Mutating a nanobody against a winged helix-turn-helix regulator

The site on this winged helix-turn-helix transcriptional regulator from Thermoplasmata poses a problem of mixed chemistry. Short strands and loops present small, largely nonpolar side chains, with charged groups close by on a helix and in the loops. A binder has to cover the first kind of surface without stripping water from charges it cannot pair. All structures and binding effects described here were computed, and none was measured.

Target sequence: MDLIERHINMLKFTKDNQPIGITRLSEALSIPKHKVRYSLRLLEKDGLIVATPDGAVVSDKYREFMDGLESRLDGLISRIEDVKTGIPHT

Starting nanobody sequence: QVQLQESGGGLVQPGGSLRLSCAASGDISSFDYMGWYRQSPGKQRELVATISKLGNTAHVYSVKGRFTISRENAKNAWYLQMNSLKPEDTGVYYCHAGDESGGESWGQGTQVTVSS

Folding the sequences together gives this model.
């Protein structure tokens, strides 16, 4: 859960500030540099980040990834609301 | 020491196409990233497109849908296909490559001029 949130936040911040390096990401998101480095390698392996000499940039897959994630999150919200509505009050 | 040389630049009318090539003097499979930068008169050099060792690509917004980066490891080369060219695409285009150890190489640049 924490790793998933970190990756989403890193992708969004990178999109808005790219190219961006480990130090700026660490400072902006209040994440230790070693965790930023680890997560950037995972995101690169998944094809969501591309390294450049000036720092990380999001890949061409960013929009598709975020659109798929947004739809999944909307579905989860709806399911949570259904569960909440079904909770006995008495 | 890998040397990079661009080719394929020139003068073209708006709406035209050019294909830039970057030839490397050695094996490009060792590079972690390969890319294209451009510098317009009076502006800073900017990233245009990049391709990673794994084949993932990124294009800046101003060229997305018009430019396509690709590579051919067997030929030690990568390319920038430029379609629907606009006057604002005018500039010197540089190929660039590097690795995780901090090694990097730049080409000398090729002029692209989009003008009537």
């Amino acid at each position: 859960m924490d790793l998933i949130e970190r990756h989403i936040n890193m992708l969004k911040f990178t999109k808005d500030n790219q190219p961006i390096g480990i130090t700026r990401l660490s400072e902006a998101l209040s994440i230790p540099k070693h965790k930023v480095r680890y997560s950037l390698r995972l995101l690169e392996k998944d094809g969501l980040i591309v390294a450049t000499p000036d720092g990380a940039v999001v890949s061409d897959k960013y929009r598709e990834f975020m659109d798929g994630l947004e739809s999944r999150l909307d579905g989860l919200i709806s399911r949570i609301e259904d569960v909440k509505t079904g909770i006995p009050h008495t | 020491q890998v040397q990079l040389q661009e080719s394929g630049g020139g003068l073209v009318q708006p709406g035209g196409s050019l294909r830039l090539s970057c030839a490397a003097s050695g094996d490009i499979s060792s590079f972690d990233y390969m890319g294209w930068y451009r510098q317009s008169p009076g502006k800073q050099r900017e990233l245009v497109a990049t391709i990673s060792k794994l084949g993932n690509t990124a294009h800046v917004y101003s060229v997305k849908g018009r430019f396509t980066i690709s590579r051919e490891n067997a030929k030690n080369a990568w390319y920038l296909q430029m379609n629907s060219l606009k006057p604002e695409d005018t500039g010197v285009y540089y190929c660039h490559a590097g690795d995780e150890s901090g090694g990097e190489s730049w080409g000398q640049g090729t002029q692209v001029t989009v003008s009537s």

Numbering is sequential along each chain and follows no antibody scheme. In the starting model, the binder's Tyr33 in CDR1 lay against target Thr52 and Pro53, and its His96 in CDR3 also met that proline. In CDR2, Thr50 and Ala58 rested on target Val50, Asn56 lay against target Gly47, and Thr57 and His59 were hydrogen-bonded to target Asp60.

The first step was His59Lys in CDR2, and predicted binding worsened. The histidine had packed against target Asp60 and made hydrogen bonds to it, including through the backbone. With lysine, the complex could not be modelled confidently. A positive charge might seem to suit an aspartate, but the flexible lysine probably could not reproduce the fit of the ring.

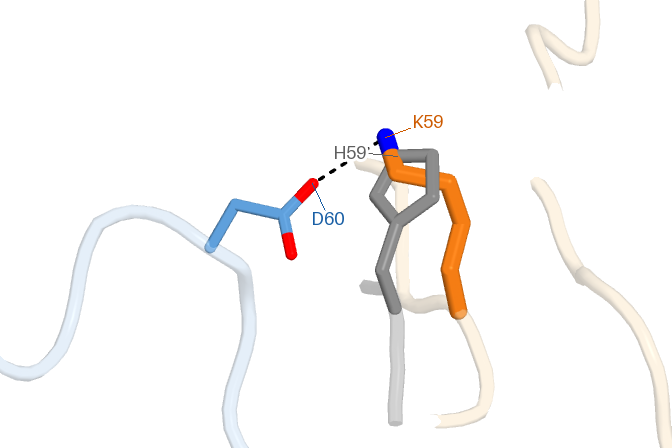
His59Lys beside target Asp60, with the old side chain in gray, the new one in orange and target residues in blue. Each close-up shows one of several predicted models, with close polar atoms joined by dashes; the discussion ignores those that don't recur across predictions.

Introducing Tyr33Phe and Thr50Ser together lowered predicted binding. The binder's tyrosine had covered target Thr52 and Pro53, and its threonine target Val50, but the variant had no reliable placement. One mutation removed a hydroxyl and the other a methyl, and this step alone could not apportion the loss.

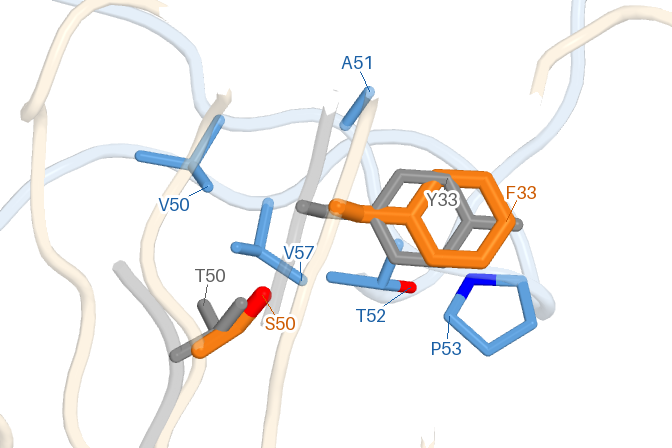
Tyr33Phe and Thr50Ser with target Val50, Thr52 and Pro53.

Carrying Glu100Asp in CDR3, the binder was expected to bind about as well as the best design so far. Neither acid held a steady contact with the target, which probably explains why shortening it mattered little. The binder's framework Tyr37 came to rest on target Pro53, but the starting design was retained.

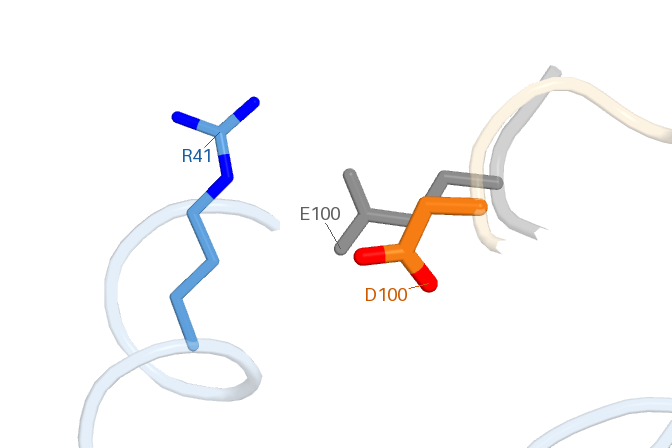
Glu100Asp with target Arg41.

When Ala58Ile and Glu100Gln were introduced, modelled binding declined. The binder's Ala58 had sat against target Val50, whereas Glu100 had no steady partner, and the variant's position on the target was uncertain. A branched isoleucine may have crowded a space suited to a methyl group, though neither mutation was tested alone.

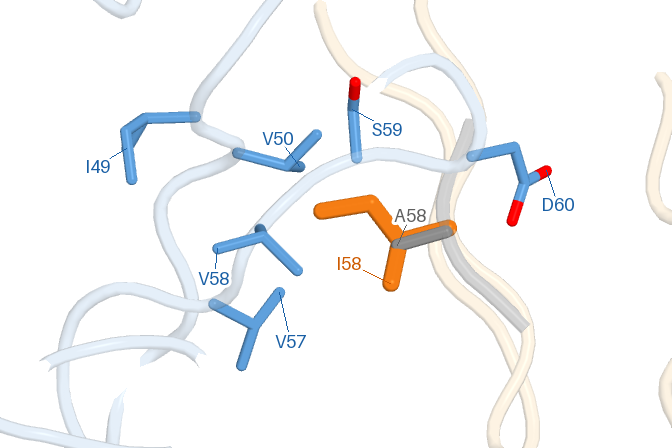
Ala58Ile, laid onto the earlier design's pose, with target Val50, Ser59 and Asp60.

For Thr50Ser on its own, the computed consequence was a loss of binding. Serine keeps the hydroxyl but lacks the methyl, and the packing on target Val50 gave way to an unsettled complex. That methyl plausibly helped to cover the valine. This mutation could have accounted for the earlier loss alongside Tyr33Phe.

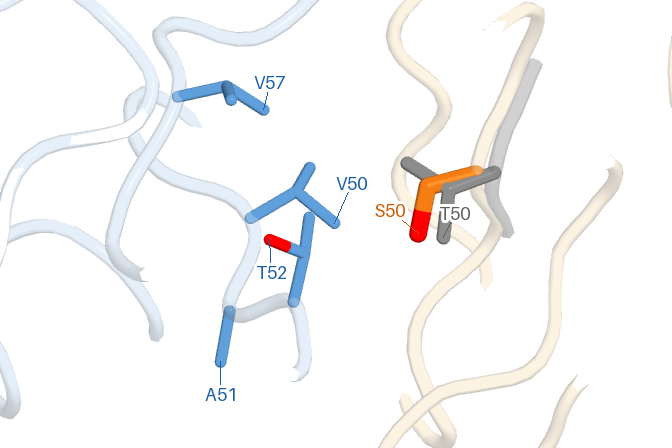
Thr50Ser with target Val50, Ala51 and Thr52.

Predicted binding with Asn56Leu in CDR2 worsened. Asparagine had lain against target Gly47, where the lack of a side chain lets a partner approach the backbone closely. Leucine is similar in shape but nonpolar, and it yielded no dependable model of the complex. Making this position greasier was apparently not enough.

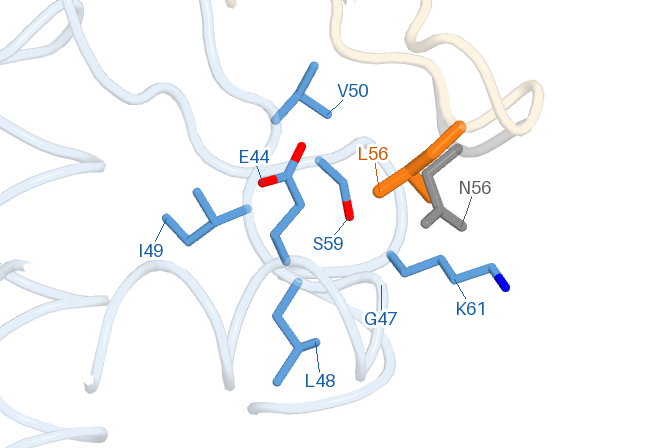
Asn56Leu with target Glu44, Gly47 and Val50.

Introducing Tyr33Leu with Asn56Trp reduced expected binding. The original residues had met target Thr52 and Pro53, and target Gly47, respectively, and the variant could not be placed with confidence. Tryptophan may have been too bulky beside the target's backbone, but the simultaneous change at binder position 33 left the cause open.

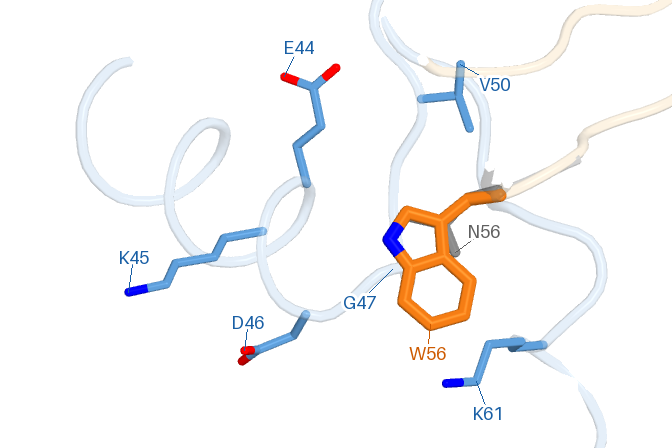
Asn56Trp with target Glu44, Lys45, Gly47 and Val50.

Carrying Asn56Gly, the binder was predicted to bind worse than the best design so far. The side chain that had met target Gly47 was gone, and no well-defined complex emerged. Together with the leucine result, this suggested that the position needed a side chain and was selective about which one.

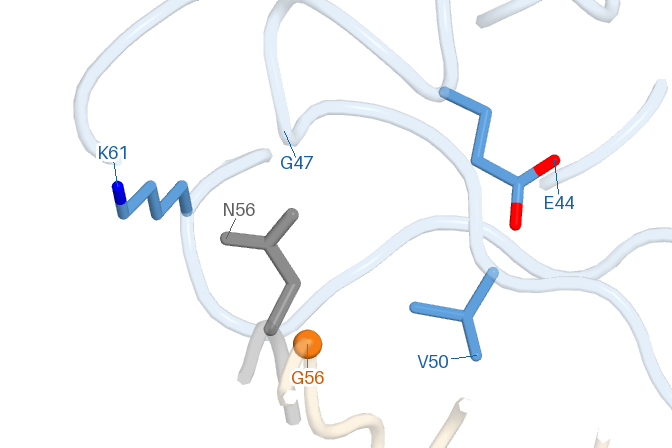
Asn56Gly with target Glu44, Gly47 and Val50.

When Tyr33Trp was introduced in CDR1, modelled binding held steady. The larger ring kept the contacts with target Thr52 and Pro53 and also reached target Ala51. There was evidently room for it, but the wider coverage brought no clear advantage, and tyrosine stayed.

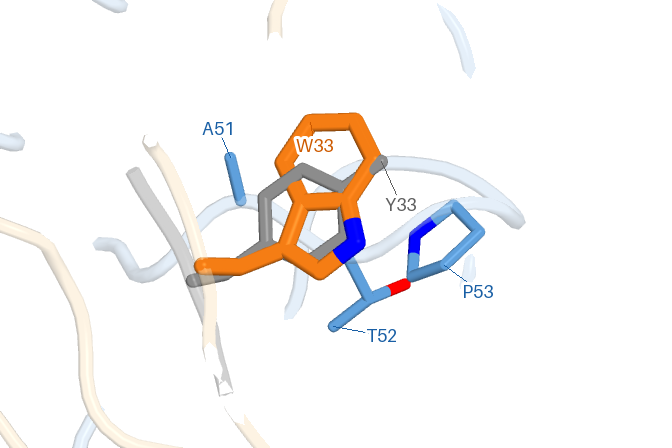
Tyr33Trp with target Ala51, Thr52 and Pro53.

For Tyr33Pro, the computed result was no real difference in binding. Proline only grazed target Ala51, Thr52 and Pro53. Elsewhere, the binder's Glu104 settled on target Pro53, and its Asp32 came near the like charge of target Glu44. The new packing may have offset the missing ring, which in any case appeared dispensable here. The mutation was not kept.

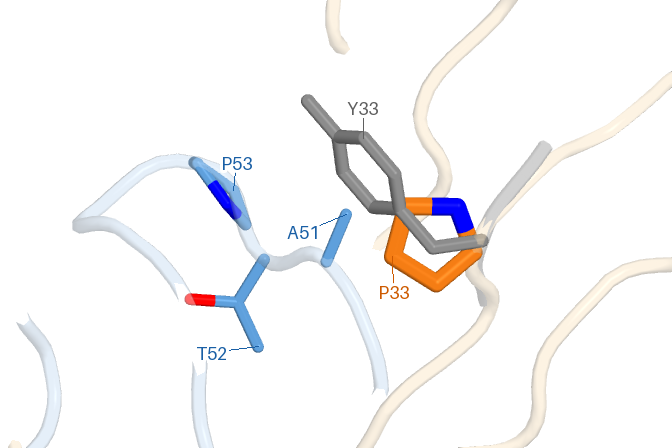
Tyr33Pro with target Ala51, Thr52 and Pro53.

Predicted binding with Asn56Val and Glu100Phe improved, and the pair was carried forward. Valine kept the contact with target Gly47 and added one with target Val50. Phenylalanine, replacing an acid without a steady partner, lay against target Glu44 and Ala51. The binder's Tyr37 also met target Pro53, while its Leu47 and Thr50 met target Thr52.

Valine branches closer to the backbone than leucine and may have fitted where leucine, tryptophan and glycine did not. Phenylalanine offered a broad nonpolar face and removed a negative charge from the vicinity of target Glu44. Both explanations are plausible, and neither mutation could be credited separately.

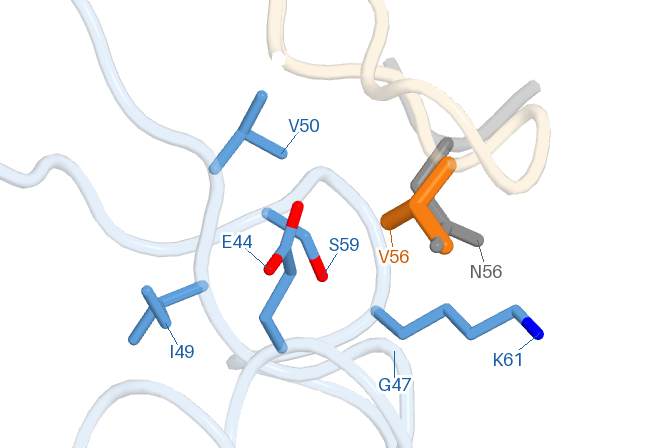
Asn56Val with target Glu44, Gly47 and Val50.

Introducing Ser52Gly into CDR2 of this new design lowered predicted binding. Serine had only brushed target Glu44 and Val50, and glycine kept just the faint contact with the valine. So small a change in contacts hardly explained the result, although glycine may have loosened the loop.

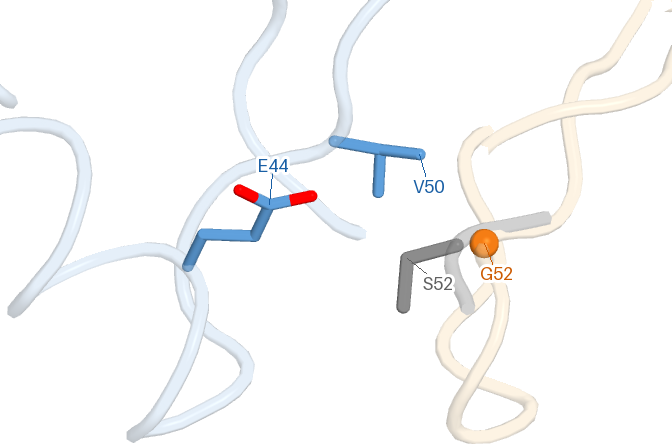
Ser52Gly with target Glu44 and Val50.

Carrying Ile51Val in CDR2, the binder was expected to bind less well than the best design so far. Isoleucine had made only marginal contact with target Val50, yet the shorter side chain left the binding mode unresolved. This position usually points into a nanobody's core, so the lost carbon may have supported the loop from behind.

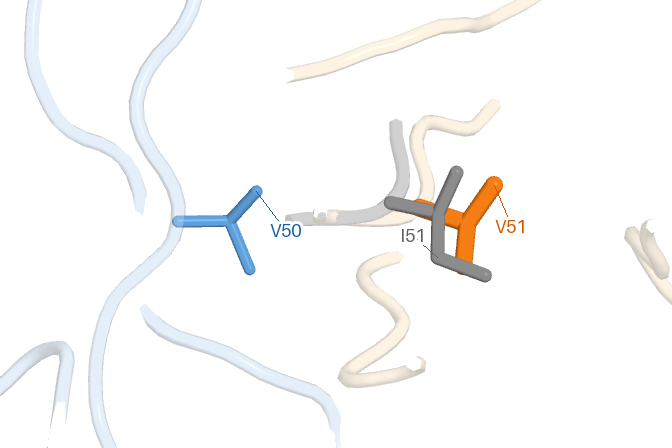
Ile51Val with target Val50.

When Tyr33Phe and Phe100Val were introduced together, modelled binding declined. At binder position 33, phenylalanine covered target Ala51, Thr52 and Pro53 just as tyrosine did in this design. At position 100, valine lost the ring's hold on target Glu44 and Ala51. The binder's Leu47 and Thr50 also left target Thr52, and its Trp106 left target Pro53. The contacts pointed toward Phe100Val as the cause, without isolating it.

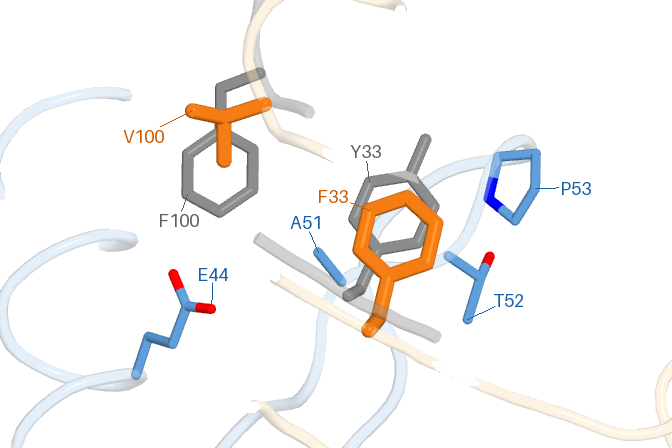
Tyr33Phe and Phe100Val with target Glu44, Ala51, Thr52 and Pro53.

For Lys53Glu with Leu54His in CDR2, the computed consequence was a large loss of binding. The binder's Lys53 had no steady contact, and its Leu54 had only skimmed target Glu44 and Lys45 on the helix. The variant found no convincing position. Reversing a charge on a loop facing target Glu44 may have caused repulsion, though the histidine could also have contributed.

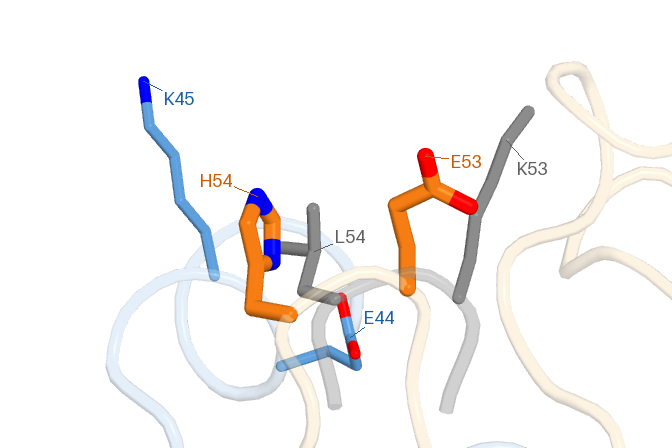
Lys53Glu and Leu54His with target Glu44 and Lys45.

Predicted binding with Leu54Arg improved greatly, and this became the best design so far. Where leucine had scarcely reached the helix, arginine formed a salt bridge with target Glu44 and packed against target Lys45. Its long side chain seems well suited to delivering a charge to the acid while lying along the lysine's hydrocarbon stem. The binder's Lys64 also gained a salt bridge with target Asp60, and its Phe100 came against target Arg41.

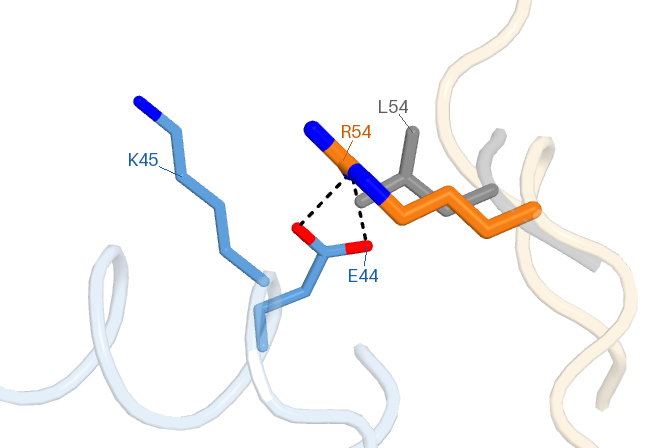
Leu54Arg with target Glu44 and Lys45.

Introducing Ser52Glu with Arg54Asn sharply lowered expected binding. The binder's Ser52 had lightly touched target Glu44 and Val50, and its Arg54 had engaged target Glu44 and Lys45. No trustworthy complex remained. The pair removed the target glutamate's positive partner and put another acid near it, and either change could have done the damage.

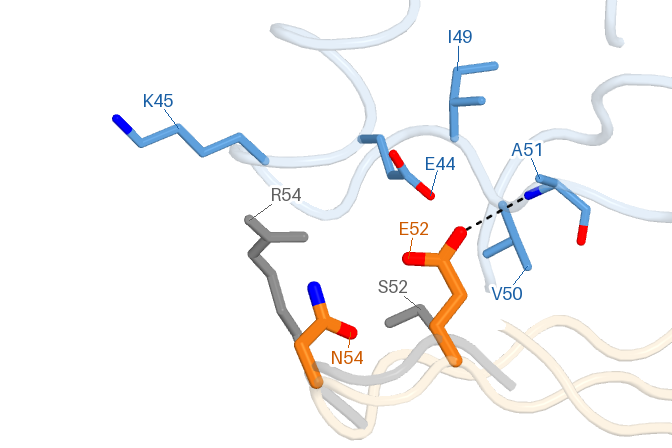
Ser52Glu and Arg54Asn with target Glu44, Lys45 and Val50.

Carrying Glu104Leu in CDR3, the binder was predicted to bind better than the best design so far, and the mutation was kept. Glutamate had made only a glancing contact with target Pro53, whereas leucine packed against it. A nonpolar side chain probably suited the proline ring better than a carboxylate did. The gain came despite the loss of the salt bridge between binder Lys64 and target Asp60.

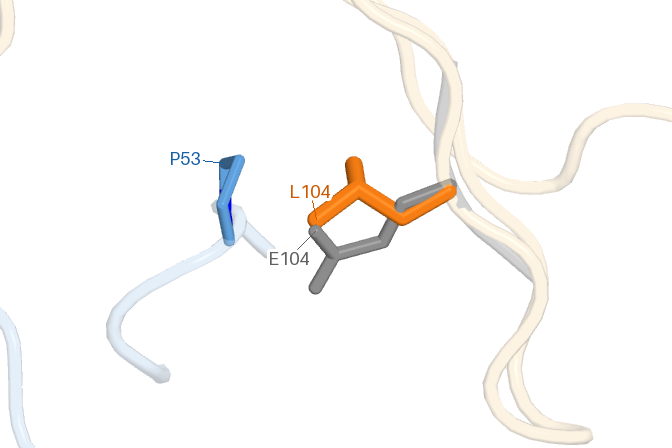
Glu104Leu with target Pro53.

The best design overall combined Leu54Arg, Asn56Val, Glu100Phe and Glu104Leu. Its interface was modelled with confidence, and its predicted binding was far better than that of the starting nanobody.

Final nanobody sequence: QVQLQESGGGLVQPGGSLRLSCAASGDISSFDYMGWYRQSPGKQRELVATISKRGVTAHVYSVKGRFTISRENAKNAWYLQMNSLKPEDTGVYYCHAGDFSGGLSWGQGTQVTVSS

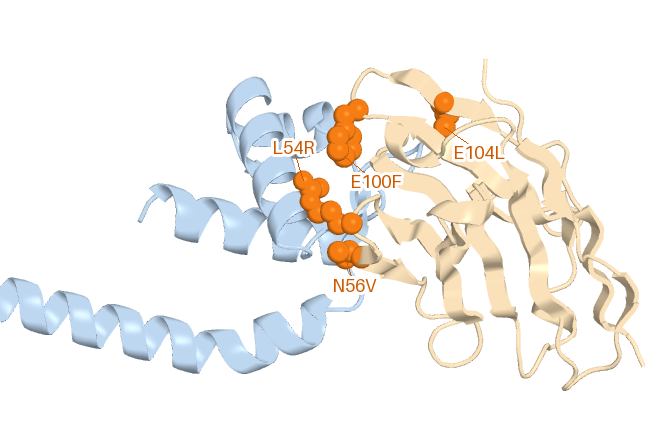
The whole final complex, with the target in pale blue, the binder in pale orange and the side chains that differ from the start as orange spheres.

The predictions favored broad, mostly nonpolar coverage of the target from Val50 to Pro53. Target Pro53 was surrounded by the binder's Tyr33, Tyr37, His96, Leu104 and Trp106, with Tyr37 also hydrogen-bonded to target Asp54 and Leu47 resting on target Thr52. Binder position 33 was permissive, accepting tryptophan or proline. Around target Val50 and Gly47, the models preferred compact side chains: threonine at binder position 50, which also bonded to the backbone of target Ala51, and, with less certainty, valine at 56 and alanine at 58.

At the helix, the predictions favored arginine at binder position 54 to pair with target Glu44 and, on evidence from paired mutations, an aromatic ring at 100 against target Arg41 and Glu44. At target Asp60, they favored keeping the hydrogen bonds from the binder's Thr57 and His59. They argued against lysine at binder position 59, leucine or glycine at 56, and trimming Thr50, Ile51 or Ser52, even where the contact looked faint. Acids at binder positions 52 and 53 also appeared best avoided, although each was tried only alongside another mutation.